# Substitutions in a nanobody directed at a DUF433 domain-containing protein

The starting design was a nanobody (VHH) modelled with its three CDR loops against helices and adjoining loops of a bacterial DUF433 domain-containing protein. All structures and changes in binding were computed, not measured.

Target sequence: MTAYSNIIKINPNKRFGKPCIRETRITVYDVLKYLASGMQIEQIIDDFPELTKEDISACLAFAADREHKLQYA

Starting design: QVQLQESGGGLEQAGDSLRLSCAASGLTHRIGGMGWFRQAPGKEREFVAYINDILGEIYYTNSVKGRFTISRDNAKNTVYLQMNSLKPEDTAVYYCARIYPFRDVTDPANVKYWGQGTQVTVSS

Predicted starting complex, target first:
């Protein structure tokens, strides 16, 4: 089940085709870097009000799915 | 309440160097995007430099590339602007800024918090 498909979008003309959240310019990688820096979801949303908890969860789901596929490629 | 406090401004001669500092207080967590704007007399506030060390991003306006260097202390919410080879046209009030990431960082409308400003004057 792909919980992120309605949230994570790929547009070849935006951010060099990197996966972005909805219609924003925020990439999955940007969110993962913020999480890895130690920021909690609420801290991220407080500073970036266009994001929701579902959006951040979708970034994690996308990354988990991609990691799984790379293991079996 | 988040407060940004600049320091290090002053009077310099053309060709000299100056280092500005900006400390953020009132936060318990790291922030991503910070930068500097400046405002010369009779002009609009203009973008100078931006850093987001979480994302590894640094940008400069063209007129300062190669002369100014933005950096920050990863352990603190402090950002620096090293200004080398100063010119009279660098004379301005320099404002530290907390800038919303994921937006046009050169647009003042995307600044979340402004500092009080510090005067830099460069005589010919």
């Amino acid at each position: 089940m792909t919980a992120y498909s309605n949230i994570i979008k790929i547009n070849p003309n935006k951010r060099f085709g990197k996966p972005c959240i909805r219609e924003t310019r925020i990439t999955v990688y940007d969110v993962l870097k913020y999480l890895a820096s130690g920021m909690q979801i609420e801290q991220i949303i407080d500073d970036f009000p266009e994001l929701t908890k579902e959006d951040i969860s979708a970034c994690l789901a996308f990354a988990a799915d991609r990691e799984h596929k790379l293991q079996y490629a | 309440q988040v407060q940004l406090q600049e320091s290090g401004g002053g009077l310099e001669q053309a060709g000299d160097s100056l280092r500005l500092s900006c400390a953020a207080s009132g936060l318990t967590h790291r922030i991503g995007g910070m930068g500097w704007f400046r405002q010369a007399p009779g002009k609009e506030r203009e973008f100078v430099a931006y850093i987001n060390d979480i994302l590894g991003e640094i940008y400069y306006t063209n007129s300062v590339k190669g002369r100014f260097t933005i950096s920050r202390d990863n352990a603190k919410n402090t950002v620096y602007l090293q200004m080398n080879s100063l010119k009279p046209e660098d004379t301005a009030v320099y404002y530290c800024a907390r800038i919303y990431p994921f937006r046009d960082v050169t647009d003042p409308a995307n600044v979340k918090y402004w500092g009080q400003g510090t005067q830099v004057t460069v005589s010919s």

Residues were numbered sequentially along each chain, not by an antibody scheme. In CDR1, His29 rested on target Gln43. In CDR2, Asn52 hydrogen-bonded to target Tyr34, around which binder Ile54 and Leu55 packed. In CDR3, Pro101 and Phe102 lay against target Phe48, while Arg98 and Lys112 formed salt bridges with target Asp47, and Arg103 with target Glu50. Each round built on the best design so far, termed the reference.

Round 1. Relative to the starting design, p.Arg30Leu with p.Leu55Gln was predicted to disfavor complex formation. Binder Arg30 had only grazed the target, whereas Leu55 had packed against target Asp30, Lys33 and Tyr34. Polar glutamine may have covered that patch less well, but the variant could not be placed reliably.

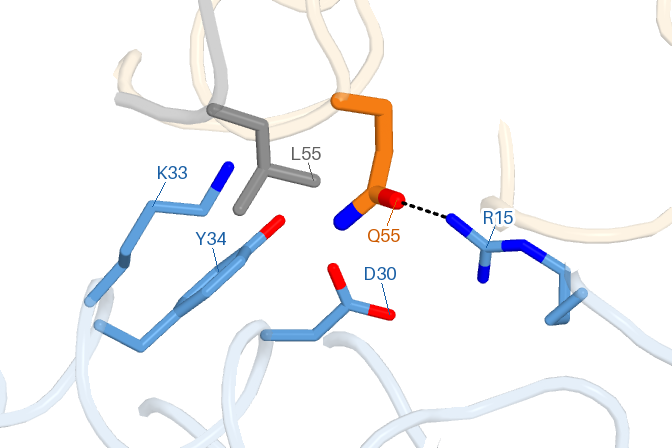
Substitution p.Leu55Gln (old side chain gray, new orange) beside target Asp30, Lys33 and Tyr34 (blue). In every panel, a dashed line is a polar contact in that particular model; the text goes by what most predictions agree on, which may be fewer bonds.

Round 2. Introduced into the binder, p.Arg98Leu and p.Lys112Trp gave a lower predicted affinity. The binding geometry was uncertain, but neither replacement carried the positive charge that had paired with target Asp47, a plausible cause.

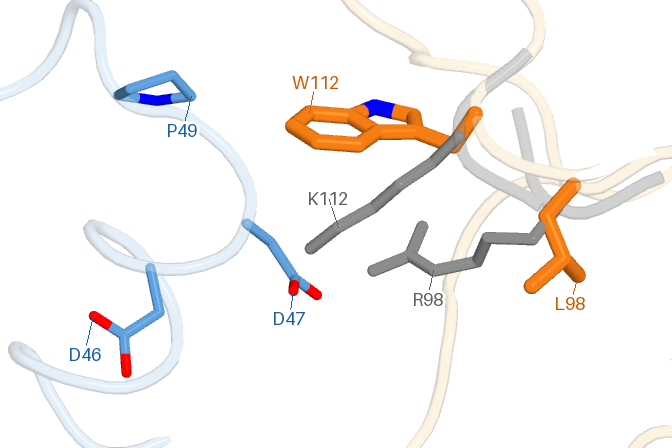
Substitutions p.Lys112Trp and p.Arg98Leu with target Asp46, Asp47 and Pro49.

Round 3. Following p.Asn52Tyr and p.Leu55Trp, the binder was expected to bind more weakly. Both original residues had contacted target Tyr34. Bulky aromatic rings may have crowded that site, although no dependable structure emerged to show it.

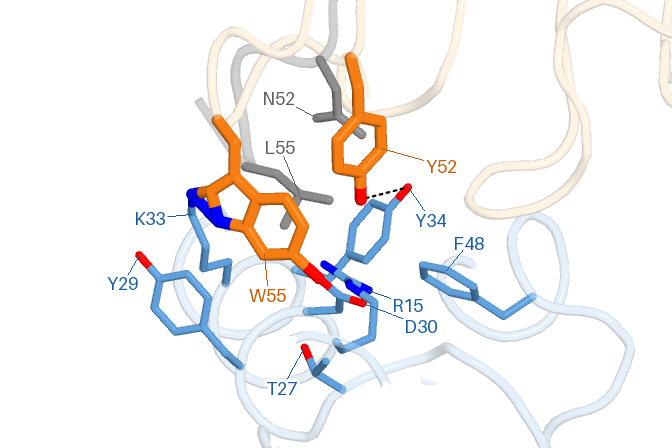
Substitutions p.Leu55Trp and p.Asn52Tyr near target Asp30, Lys33 and Tyr34.

Round 4. Modelled together, p.Arg30Asn, p.Phe102Gly and p.Asp107Ser appeared to enhance binding greatly. Binder Phe102 had packed against target Ile26, Asp30 and Phe48, whereas Gly102 merely brushed that area. Binder Asn30 and Ser107 made no stable contact, but Ile31 gained packing on target Met39. Removing the ring may have let the loops settle better, though no substitution was tested alone. All three were carried forward in the new reference.

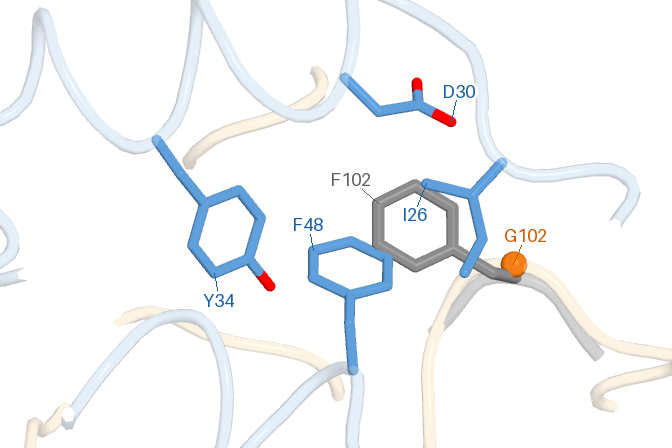
Substitution p.Phe102Gly with target Ile26, Asp30, Tyr34 and Phe48.

Round 5. Against the new reference, p.Ile31Phe with p.Arg98Pro was predicted to disfavor association strongly. Binder Ile31 had rested on target Met39, and Arg98 had paired with target Asp47. Proline removed that charge and may have distorted the base of CDR3, but the new contacts could not be established.

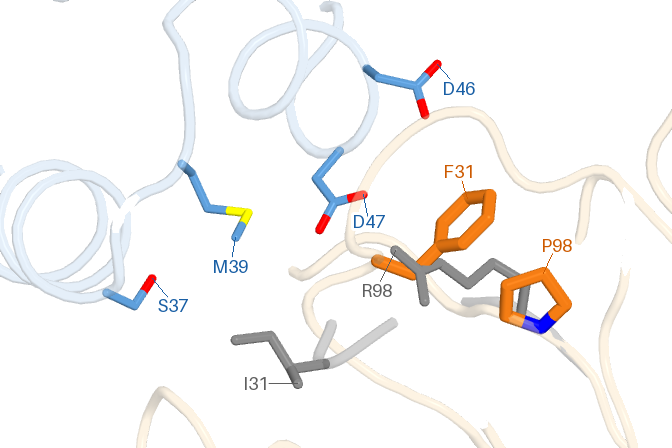
Substitutions p.Ile31Phe and p.Arg98Pro, overlaid on the earlier pose, with target Met39 and Asp47.

Round 6. Installing p.Gly33Ala and p.Pro101Phe compromised the computed affinity. Binder position 33 still only skimmed target Tyr34. Binder Phe101 kept proline's packing on target Asp47 and Phe48, added a backbone hydrogen bond to the former, and reached target Ile26, Asp30, Tyr34 and Ile44. However, binder Ile31 left target Met39, suggesting that the added bulk was accommodated at CDR1's expense.

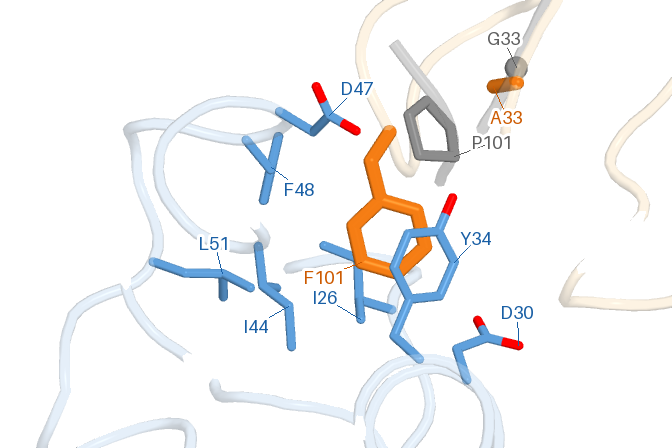
Substitutions p.Pro101Phe and p.Gly33Ala with target Tyr34, Ile44, Asp47 and Phe48.

Round 7. After p.Thr28Ser, p.Leu55Ala and p.Arg98Leu, predicted binding was much weaker. Binder Thr28 had hydrogen-bonded to target Gln43 and Asp46, whereas serine scarcely reached the former. Binder Ala55 and Leu98 held no stable contacts, and Ile31 came off target Met39. New packing of binder His29 on target Asp46 apparently could not offset losses in all three loops.

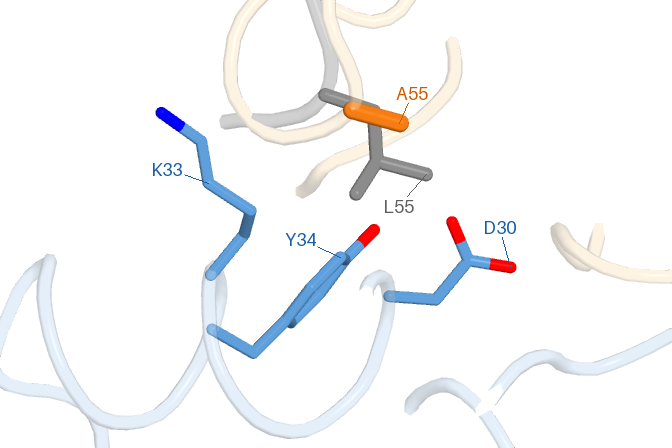
Substitution p.Leu55Ala beside target Asp30, Lys33 and Tyr34.

Round 8. The modelled pair was p.Tyr100Arg and p.Gly102Tyr, and it appeared to impair binding. Binder Arg100 kept contact with target Pro49 and hydrogen-bonded to the target Asp46 backbone. Binder Tyr102 packed much as Phe102 once had, adding hydrogen bonds to target Arg15 and Asp30. Yet binder Ile31 lost target Met39 and binder Leu55 lost target Lys33, so gains in CDR3 may again have unseated the other loops.

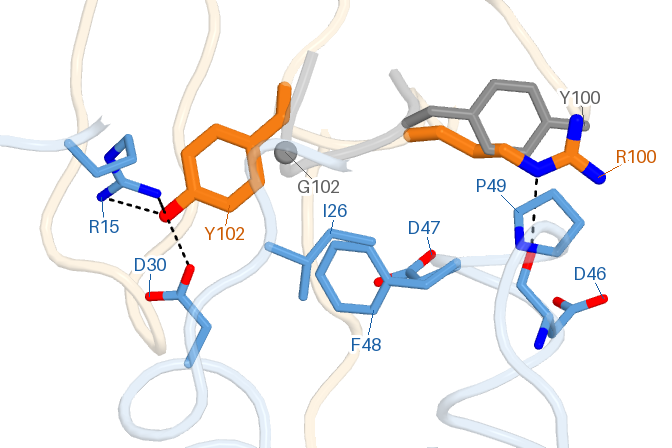
Substitutions p.Gly102Tyr and p.Tyr100Arg with target Arg15, Asp30, Asp46 and Pro49.

Round 9. Compared with the reference, p.Thr28Trp, p.Glu57Gln and p.Arg103Asn were predicted to disfavor the complex markedly. No trustworthy placement was obtained. Binder Glu57 had lacked a stable contact, so the likelier costs were the hydrogen bond from Thr28 to target Asp46 and the salt bridge from Arg103 to target Glu50.

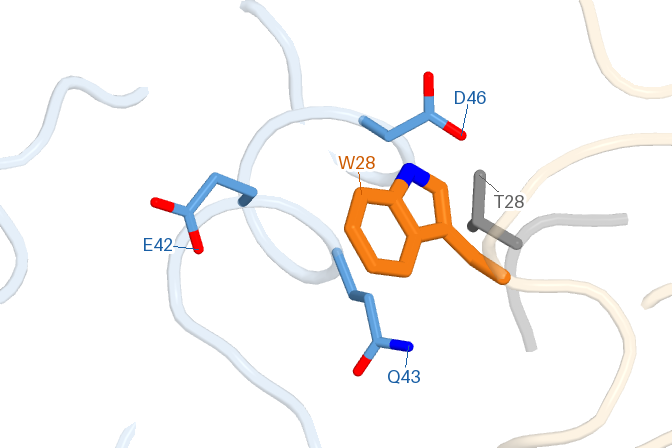
Substitution p.Thr28Trp near target Glu42, Gln43 and Asp46.

Round 10. Introduced together, p.Thr28Asn, p.Ile54Asp and p.Arg103Ala gave a far lower predicted affinity. Binder Ile54 had covered target Lys33, Tyr34 and Ser37, where burying a carboxylate would probably be costly, and Ala103 could not pair with target Glu50. The variant's orientation remained unresolved.

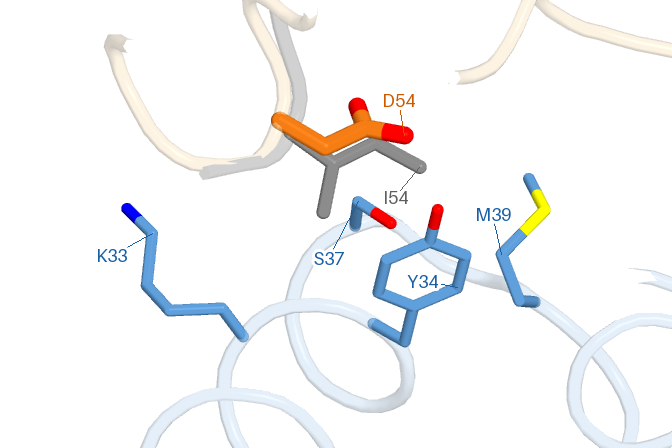
Substitution p.Ile54Asp, overlaid on the earlier pose, with target Lys33, Tyr34 and Ser37.

Round 11. Following p.Leu55Pro, p.Arg98Tyr and p.Gly102Ser, the binder was expected to bind far more weakly. Binder Pro55 only grazed target Lys33, and Tyr98 replaced the salt bridge to target Asp47 with a hydrogen bond and packing. Binder Ser102 hydrogen-bonded to target Asp30 and CDR1 gained contacts, but Asn52 lost target Tyr34 and Tyr100 lost target Pro49. The new contacts seemed poor replacements for the old.

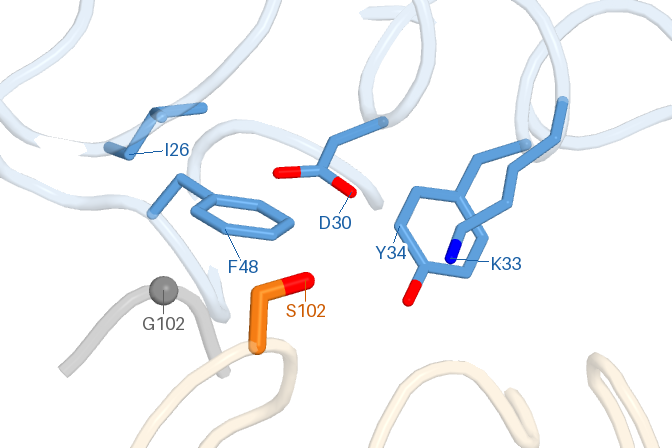
Substitution p.Gly102Ser with target Ile26, Asp30 and Phe48.

Round 12. When modelled, p.His29Arg, p.Leu55Met and p.Pro101Ile appeared to impair binding severely. Binder His29 had nestled among target Met39, Gln43 and Asp47, hydrogen-bonding to the last; arginine bonded instead to target Ser37 and Gln43. Binder Met55 and Ile101 retained their predecessors' partners and added others. Losing the histidine's fit was therefore a plausible cause, though its effect was not isolated.

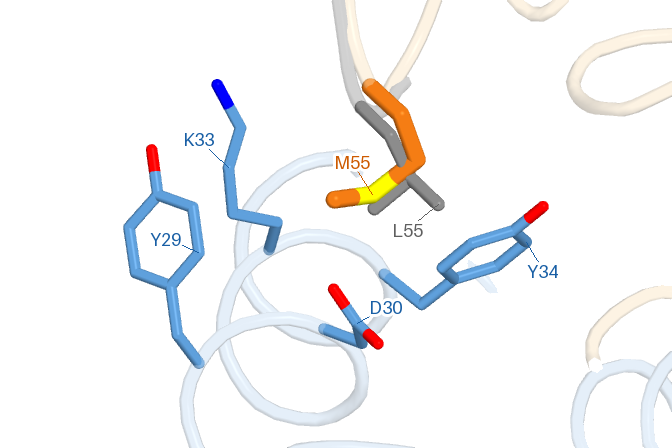
Substitution p.Leu55Met beside target Tyr29, Asp30, Lys33 and Tyr34.

Round 13. Relative to the reference, p.Leu55Val, p.Arg98Tyr and p.Pro101Ala were computed to disfavor complex formation strongly. The binder shifted, leaving Val55 on target Tyr29, Ala101 backbone-bonded to target Tyr34, and Tyr98 without a stable partner. Binder His29 gained target Ser37, but Asn52 and Ile54 lost target Tyr34, and Tyr100 lost target Pro49. The replaced residues had probably helped hold the binder in register.

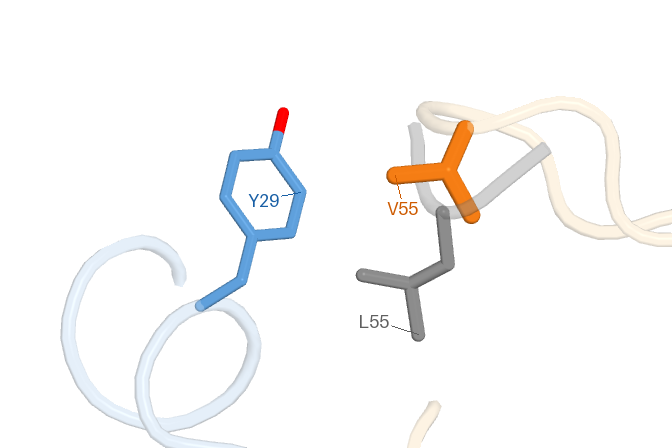
Substitution p.Leu55Val near target Tyr29, with the old binder overlaid on the new pose.

Round 14. Placed in the binder, p.Tyr100Arg and p.Gly102Asn sharply reduced the predicted affinity. Binder Tyr100 had lain on target Pro49, whereas arginine only skimmed target Asp46 and Asp47. Binder Asn102 hardly reached target Arg25 and Glu50, and Ile31 left target Met39. Packing thus seemed to be surrendered for little return.

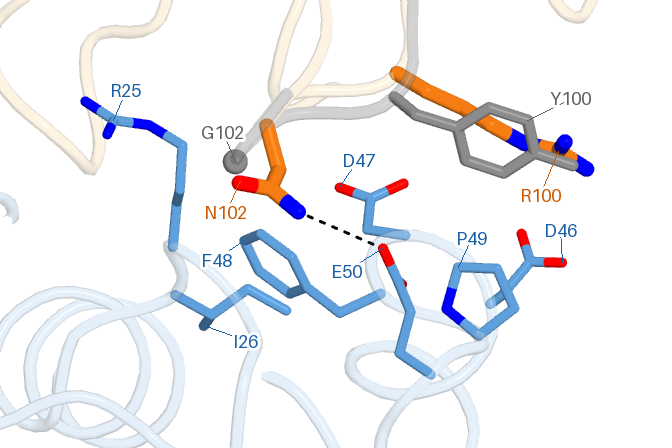
Substitutions p.Tyr100Arg and p.Gly102Asn with target Arg25, Asp47, Pro49 and Glu50.

Round 15. After p.Ile31Leu, p.Gly33Pro and p.Gly102Ala, computed binding was much weaker. None of the new residues held a stable contact. Only binder Ile31 had made substantial contact before, with target Met39, so these losses explained little. The glycines may have provided necessary clearance or backbone freedom.

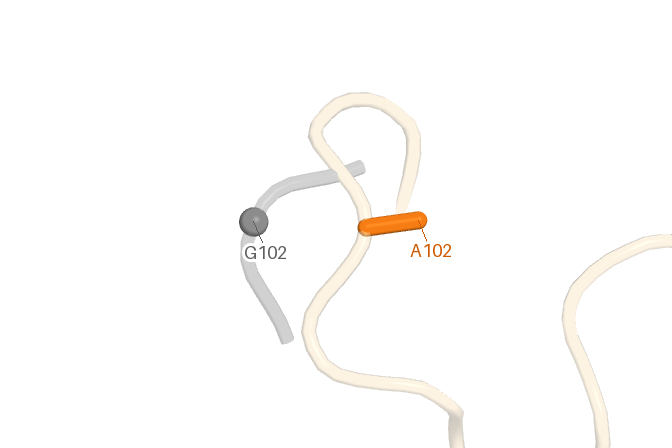
Substitution p.Gly102Ala, with the old binder overlaid on the new pose and no target residue near enough to draw.

Round 16. This model combined p.Asn52Thr, p.Pro101Gly and p.Arg103Thr, which appeared to impair binding greatly. The original residues had supplied, respectively, a hydrogen bond to target Tyr34, packing on target Asp47 and Phe48, and a salt bridge to target Glu50. Any could have mattered, and no credible complex was available to distinguish them.

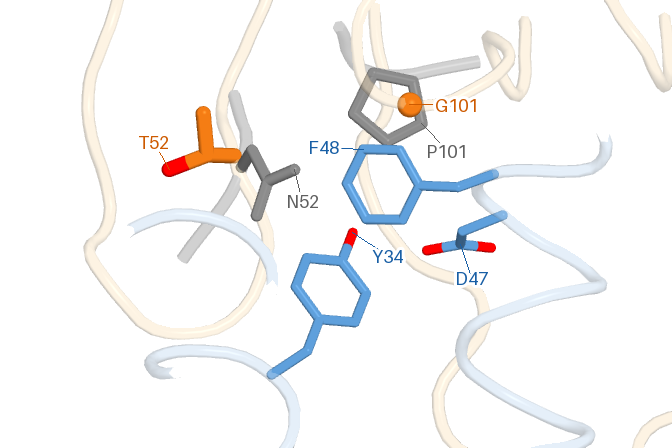
Substitutions p.Pro101Gly and p.Asn52Thr, overlaid on the earlier pose, with target Tyr34, Asp47 and Phe48.

Round 17. Against the reference, p.Ile31Arg with p.Tyr100Phe was predicted to favor complex formation. Binder Arg31 preserved packing on target Met39 and added a hydrogen bond to the target Ser37 backbone, consistent with its long aliphatic stem and polar tip. Binder Phe100 stayed on target Pro49, suggesting that the hydroxyl was dispensable. Their contributions were not separated, and both were carried forward in the new reference.

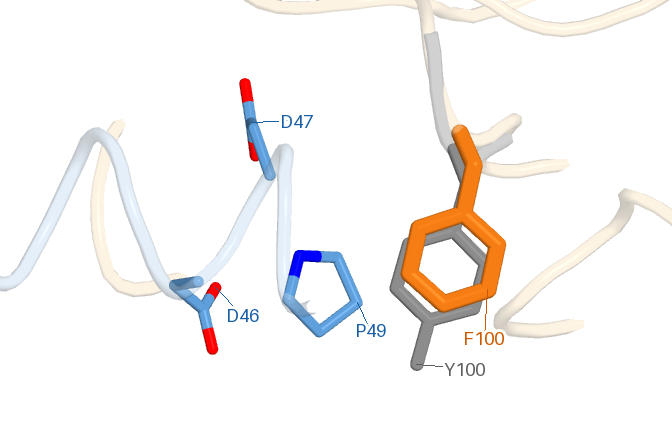
Substitution p.Tyr100Phe with target Asp46, Asp47 and Pro49.

Round 18. Introduced into this reference, p.His29Tyr, p.Pro101Arg and p.Gly102Ala severely compromised the expected affinity. Binder His29 and Pro101 had both fitted against target Asp47. Enlarging all three residues may have obstructed close approach, but the resulting arrangement was too uncertain to interpret.

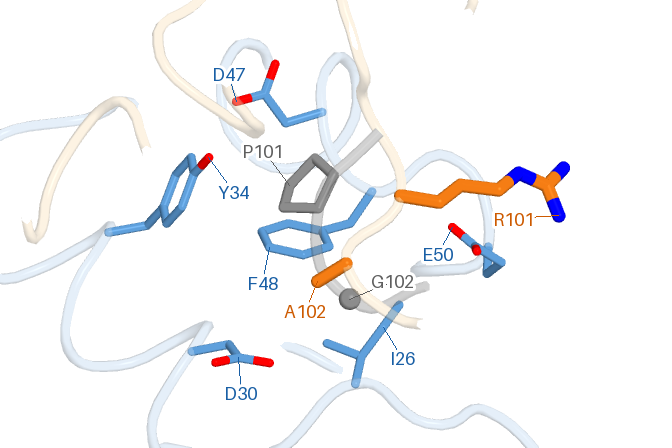
Substitutions p.Pro101Arg and p.Gly102Ala, overlaid on the earlier pose, with target Asp30, Asp47 and Phe48.

Round 19. Following p.Arg31Tyr, p.Leu55Ile and p.Phe100Trp, the binder was predicted to bind far more weakly. Binder Tyr31 remained on target Met39 without bonding to target Ser37, and Ile55 no longer packed on target Lys33. Binder Trp100 covered target Asp47 as well as Pro49. These modest contact changes did not fully explain so large a decline.

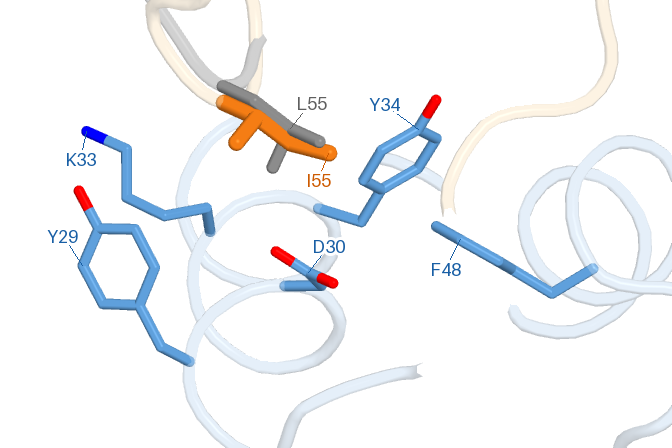
Substitution p.Leu55Ile beside target Asp30, Lys33 and Tyr34.

The best design overall came from round 17 and carried p.Arg30Asn, p.Ile31Arg, p.Tyr100Phe, p.Phe102Gly and p.Asp107Ser. Its interface was modelled with confidence, and its predicted binding far exceeded that of the starting design.

Final design: QVQLQESGGGLEQAGDSLRLSCAASGLTHNRGGMGWFRQAPGKEREFVAYINDILGEIYYTNSVKGRFTISRDNAKNTVYLQMNSLKPEDTAVYYCARIFPGRDVTSPANVKYWGQGTQVTVSS

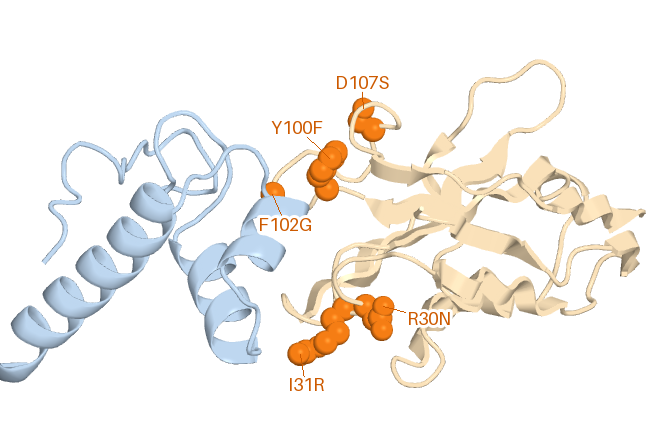
The final complex, with the target pale blue, the binder pale orange, and side chains differing from the start as orange spheres.

Overall, the predictions favored positive side chains facing the target's acidic stretch: binder Arg98, Arg103 and Lys112 paired with target Asp47, Glu50 and Asp46, respectively. In CDR2, they favored aliphatic Ile54 and Leu55 against the target helix bearing Lys33 and Tyr34, with binder Asn52 supplying a hydrogen bond. In CDR1, they favored residues that both packed and hydrogen-bonded: Thr28 at target Gln43 and Asp46, His29 at target Asp47, and Arg31 at target Ser37 and Met39. In CDR3, the preferred arrangement was Phe100 on target Pro49, compact Pro101 on target Asp47 and Phe48, and glycine at 102.

The predictions argued against neutralizing those positive charges, replacing binder Leu55, or enlarging binder positions 101 and 102, where extra local contacts often accompanied losses elsewhere. Because substitutions always came in groups, each of these single-position preferences remained an inference.